# Mutating a nanobody against a Moraxella zinc-binding domain protein

The target was a chemoreceptor zinc-binding domain-containing protein from Moraxella.

Target sequence: MTDTSKIQTLDFATALKAHADWKSKLRNAIETGEELDEAKVSRDDLCVLGTWLHDKDTQNTLAGLESYRHCKHKHADFHKEIGKVARAINSKNFDLAKQMIATGSEYSDLSTEIAMSLHQLKKDAQSKMVEK

Starting nanobody, numbered sequentially rather than by an antibody scheme: QLQLQESGPGLVKPSETLSLTCTVSGGSFDGIFTFWGWIRQPPGKGLEWIGHIYFYGNTYYNPSLENRVTISVDTSKNQFSLKLSSVTAADTAVYYCARPDIFTKKGDHRGQGTLVTVSS

All structures and binding changes described here were computational predictions, not experimental observations.

## Step 1: F33Y, Y56W and I102P

The binder's F33, in CDR1, lay against target W22 and K25. Its Y56, in CDR2, touched target D11, T14 and V48, and its I102, in CDR3, met target L46 and C47. Computed binding went down sharply, and the starting design remained the incumbent. The mutant could not be placed reliably, so no single mutation could be blamed.

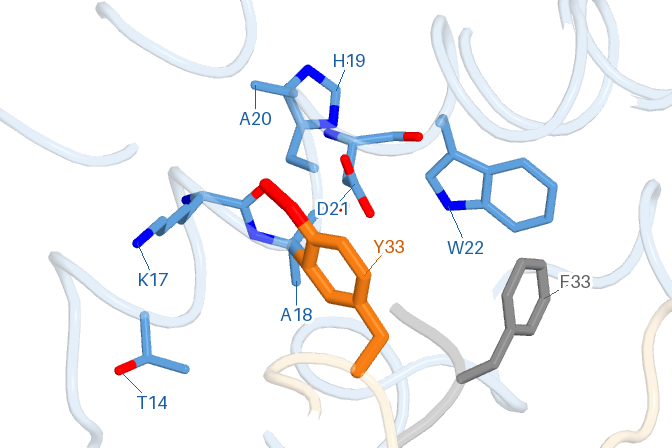
F33Y near target A18, D21 and W22, with the old side chain gray, the new one orange and target residues blue. Here and below, any dashes link polar atoms that lie close in one sampled model; the text follows the consensus of the predictions, so the two can differ.

## Step 2: Y54H and T104L

In CDR2, Y54 touched target V48 and hydrogen-bonded to T51 and the L46 backbone. In CDR3, T104 touched target E34, while its backbone bonded to target K40. Computed binding went up, making this the incumbent. H54 kept only V48, L104 kept only E34, and salt bridges to target E34 and E35 disappeared. However, binder I32, F35 and I102 gained packing against target T14, T51 and W22, respectively, which may have outweighed the polar losses.

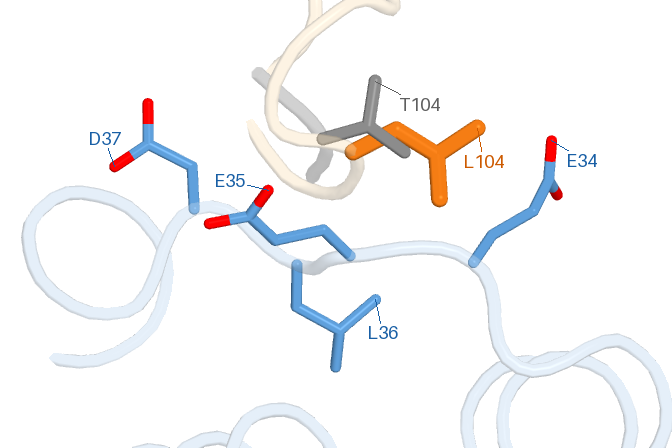
T104L beside target E34, E35, L36 and D37.

## Step 3: G57H, N58H and L104K

In CDR2, G57 grazed target Q8, while N58 rested on Q8 and hydrogen-bonded to the target's T9 backbone. Binder L104 touched target E34. The mutations drove computed binding far down and were discarded. No dependable structure emerged, though crowding where histidine replaced glycine was one possibility.

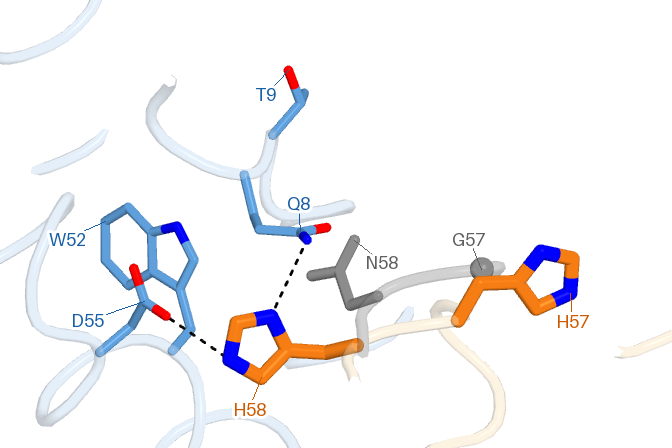
N58H and G57H with target Q8, T9, W52 and D55.

## Step 4: N58I and I102L

Binder N58 contacted target Q8 and T9, and binder I102 sat against target W22, L46 and C47. With both replaced, computed binding went down steeply, and the incumbent stayed. The predicted arrangement was too uncertain to show why.

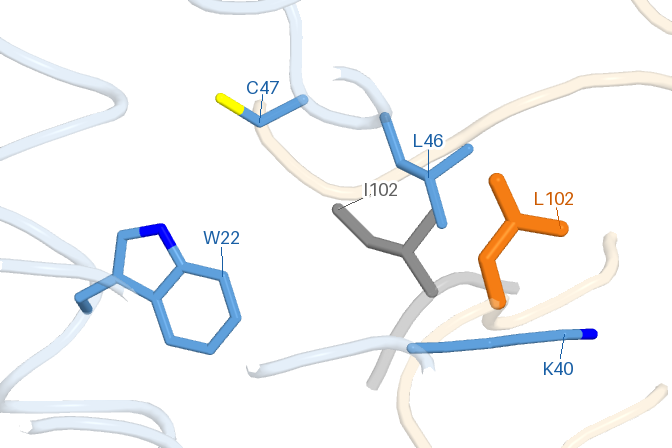
I102L among target W22, K40, L46 and C47.

## Step 5: F33Y, Y56T and N58S

Binder F33 lay against target D21, W22 and K25. In CDR2, Y56 covered target D11, T14 and V48, and N58 met Q8 and T9. Computed binding went down, so nothing was kept. Y33 touched target A18 and K25 and hydrogen-bonded to the A18 backbone, but left W22 and D21. Binder T56 and S58 made only glancing contacts. The new bond apparently did not repay what was lost.

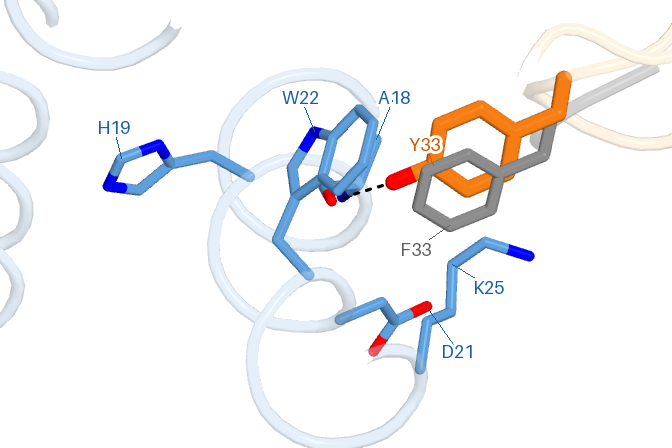
F33Y with target A18, D21, W22 and K25.

## Step 6: F33L, F35Y and F103L

In CDR1, F33 touched target D21, W22 and K25, and F35 touched target C47 and T51. In CDR3, F103 reached target W22, K25, L26, A29 and L36. This combination sent computed binding down and was dropped. L33 lost D21, and Y35 merely brushed target L46. L103 retained K25, L36 and a backbone bond to target D37. Thinner packing was a plausible cause, but the mutations were not tested separately.

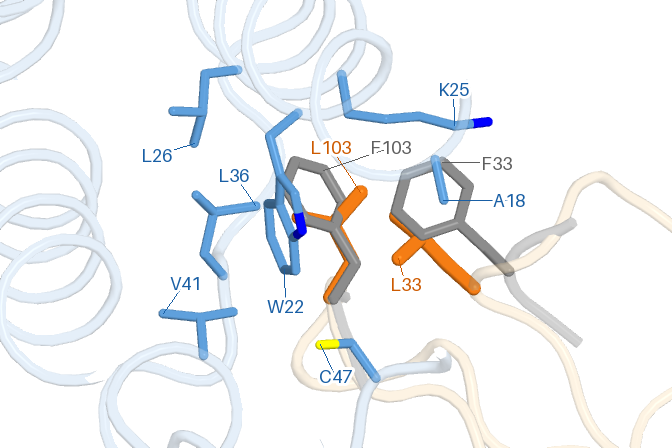
F103L and F33L near target W22, K25, L26 and L36.

## Step 7: I32F, T59I and D108Y

In CDR1, I32 lay along a target helix at T14, K17, A18 and D21. The backbone of binder T59 bonded to target Q8, and binder D108 formed a salt bridge with target K40. Computed binding went down, leaving the incumbent in place. F32 additionally reached target V48, but I59 and Y108 made no lasting contact. Those losses, with reduced packing from binder F35, H54 and Y60, probably outweighed gains elsewhere in CDR3.

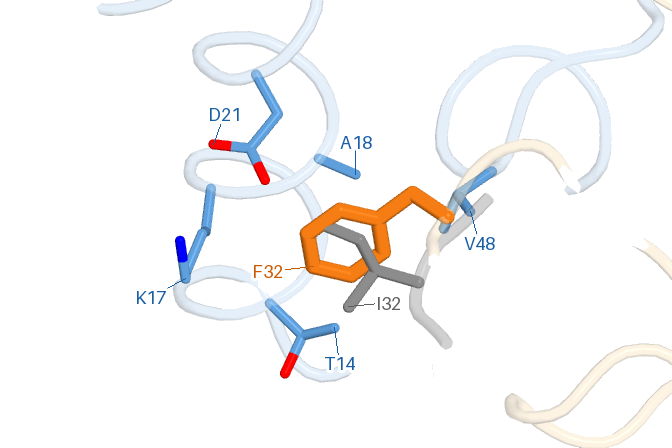
I32F with target T14, K17, A18, D21 and V48.

## Step 8: F35M and H54Q

Binder F35 touched target C47 and T51, and binder H54 touched target V48. Computed binding held about level, and the incumbent was retained. M35 only skimmed target L46, while Q54 hydrogen-bonded to T51. The amide's new bond may have offset the lost packing.

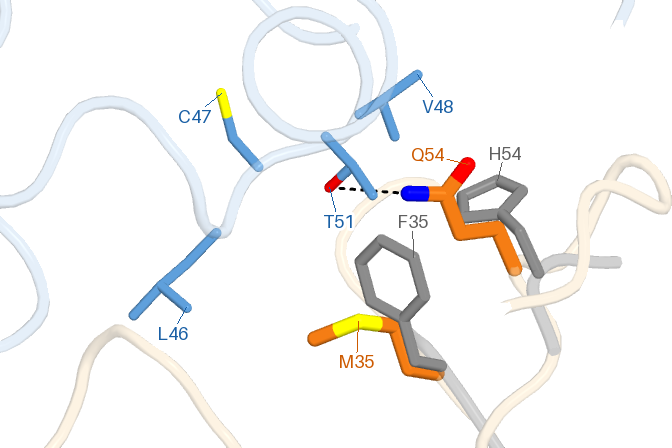
H54Q and F35M beside target L46, C47, V48 and T51.

## Step 9: Y56S, N58I and I102L

Binder Y56 covered target D11, T14 and V48, N58 contacted target Q8 and T9, and I102 met target W22, L46 and C47. Computed binding went up sharply, and all three mutations were carried forward. S56 made only faint contacts and L102 touched L46, but I58 settled against target L10, V48, T51 and W52, a largely nonpolar patch well suited to isoleucine.

This design differed from the poorly performing one in step 4 only by Y56S, so that mutation made the difference in this background. Both Y56 and I58 reached V48 in their respective structures, suggesting that removing the ring made room for isoleucine. Shrinking position 56 was no guarantee, since T56 alongside Y33 and S58 had lost ground in step 5.

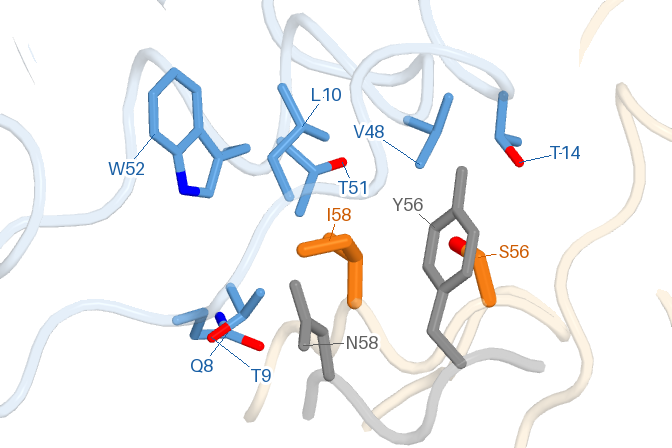
N58I and Y56S with target L10, T14, V48, T51 and W52.

## Step 10: Y60K, P100D and F103V

In CDR2, Y60 grazed target T51. In CDR3, P100 had no stable contact, while F103 touched target W22, K25, L26, A29, L36 and V41. Computed binding went up by a large margin, giving a new incumbent. V103 kept W22, K25 and the backbone bond to target D37. Binder S56, I58 and L102 gained packing on target T14, Q8 and C47, respectively.

D100 made no lasting contact, and K60 sat near the like-charged target R43, so the mutated residues' own contacts did not explain the gain. Perhaps the smaller valine or the removal of proline let the loops seat better.

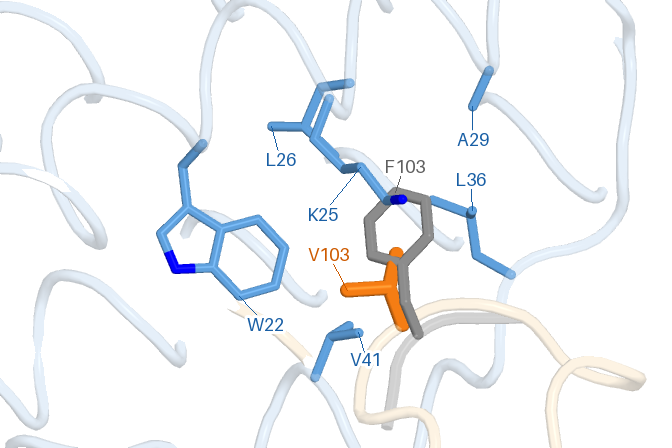
F103V among target W22, K25, L26, A29, L36 and V41.

## Step 11: I32L, L104R and K106N

Binder I32 touched target K17 and A18, L104 touched target E34, and K106 had no steady partner. Computed binding hardly moved, and the mutations were not kept. L32 added target D21, while binder R104 and K105 formed salt bridges with target E34 and E35, respectively. Ion pairs must compete with water, and any benefit may have been cancelled by lost packing on target K25 and D37.

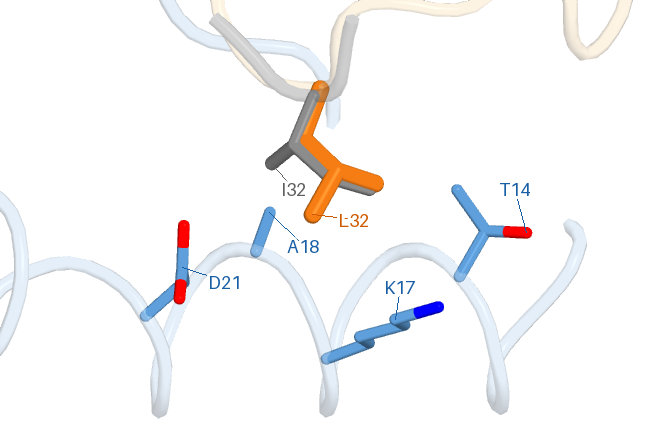
I32L beside target T14, K17, A18 and D21.

## Step 12: I58N, V103I and L104H

Binder I58 nestled among target Q8, L10, V48, T51 and W52. In CDR3, V103 met target W22, K25 and D37, and L104 met target E34. Computed binding went far down, and the incumbent stood. There was no trustworthy structure to inspect, but returning a polar amide to the nonpolar patch was a reasonable suspect.

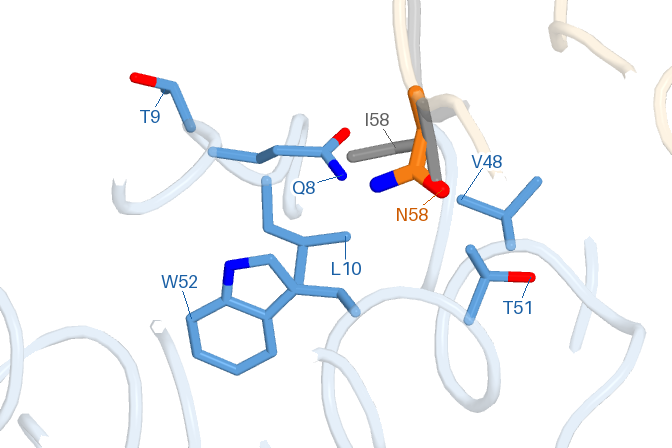
I58N with target Q8, L10, V48, T51 and W52.

## Step 13: H54F, L104R and K105P

Binder H54 touched target V48, and L104 touched target E34. Binder K105 lay against target E35 and D37, with a backbone-to-backbone hydrogen bond to E35. These mutations took computed binding down heavily and were rejected. F54 added target C47 and T51, and the R104 backbone bonded to target K40, but binder F35 and S56 lost packing. P105 still touched E35 without the bond, consistent with proline's lack of a backbone NH. Since L104R had been tolerated in step 11, the proline or F54 seemed the likelier cause.

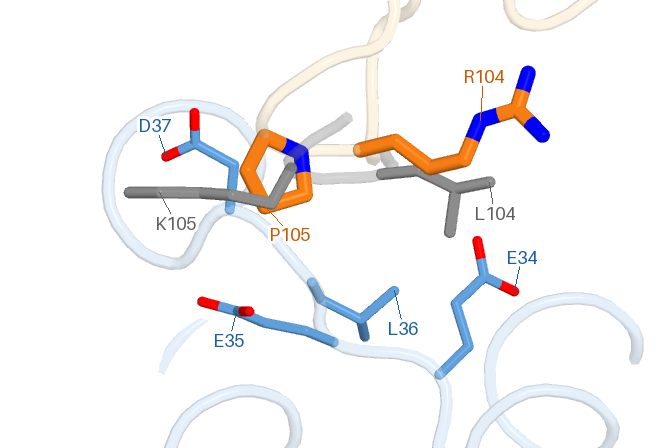
K105P and L104R along target E34, E35, L36 and D37.

## Step 14: I32L and T34S

In CDR1, I32 touched target K17 and A18, while the binder's T34 had no persistent contact. Computed binding was essentially unchanged, and the incumbent stayed. L32 again reached target D21, and S34 found no partner. Packing gained elsewhere came with the loss of binder V103's contact with target K25. As in step 11, leucine and isoleucine appeared interchangeable here.

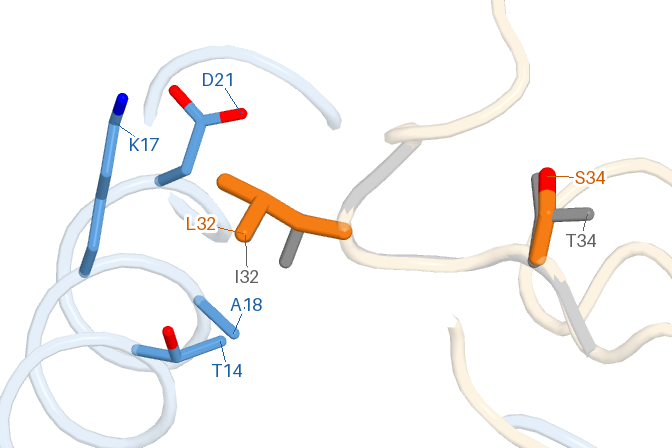
I32L and T34S with target T14, K17, A18 and D21.

## Step 15: S56G, I58N and V103I

Binder S56 touched target T14, I58 filled the patch around target L10 and W52, and V103 met target W22, K25 and D37. Computed binding went down sharply, so the mutations were dropped. G56 lost steady contact and N58 retained only target T51, whereas I103 preserved valine's contacts. This pointed toward CDR2, although V103I accompanied I58N both here and in step 12 and could not be cleared.

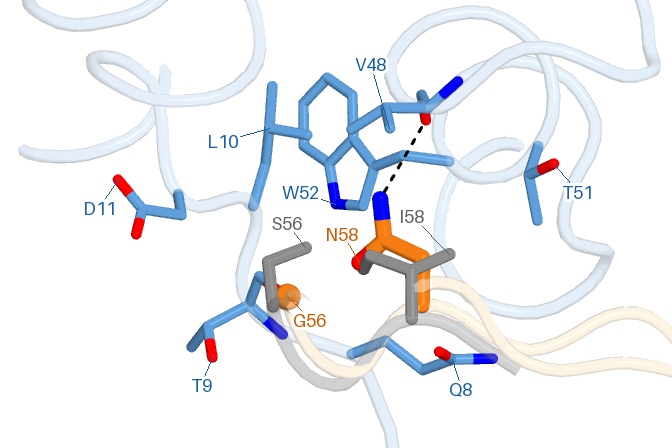
I58N and S56G near target Q8, L10, V48, T51 and W52.

## The resulting design

The best design came from step 10, with computed binding far above the start and a confidently predicted interface. It carried Y54H, Y56S, N58I, Y60K, P100D, I102L, F103V and T104L.

Final sequence: QLQLQESGPGLVKPSETLSLTCTVSGGSFDGIFTFWGWIRQPPGKGLEWIGHIHFSGITKYNPSLENRVTISVDTSKNQFSLKLSSVTAADTAVYYCARDDLVLKKGDHRGQGTLVTVSS

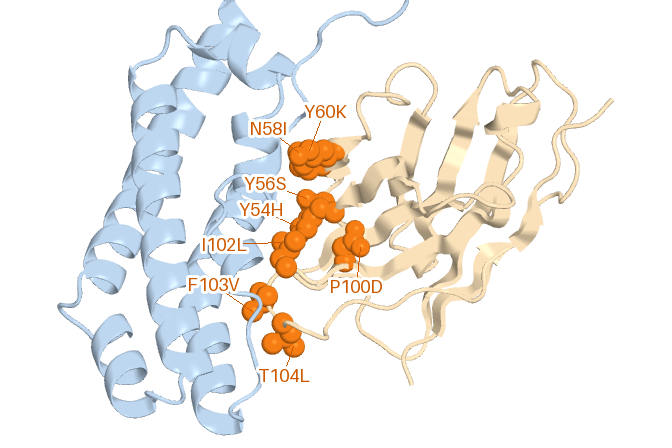
The whole final complex, with the target pale blue, the binder pale orange and side chains that differ from the start as orange spheres.

## What this target wanted from a binder

In CDR2, the predictions favored isoleucine at 58 against target L10, V48, T51 and W52, paired with a small serine at 56. In CDR1, they favored keeping F33 against target W22 and K25, and accepted isoleucine or leucine at 32. Binder F35 and H54 covered the region around target V48, where methionine and glutamine together did about as well.

In CDR3, the favored design placed aliphatic side chains at 102, against target L46 and C47, at 103, against target W22 and K25, and at 104, against target E34. Backbone bonds from binder 103 and 105 held the target loop at D37 and E35, and binder D108 paired with target K40.

The predictions disfavored combinations that kept bulky Y56 beside I58, returned 58 to asparagine, replaced F33 or D108, or put proline at 105, though most of these lessons rested on grouped mutations. Extra salt bridges to target E34 and E35 brought no net predicted gain. Overall, the predictions favored nonpolar side chains that fitted together, with backbone pairing left intact.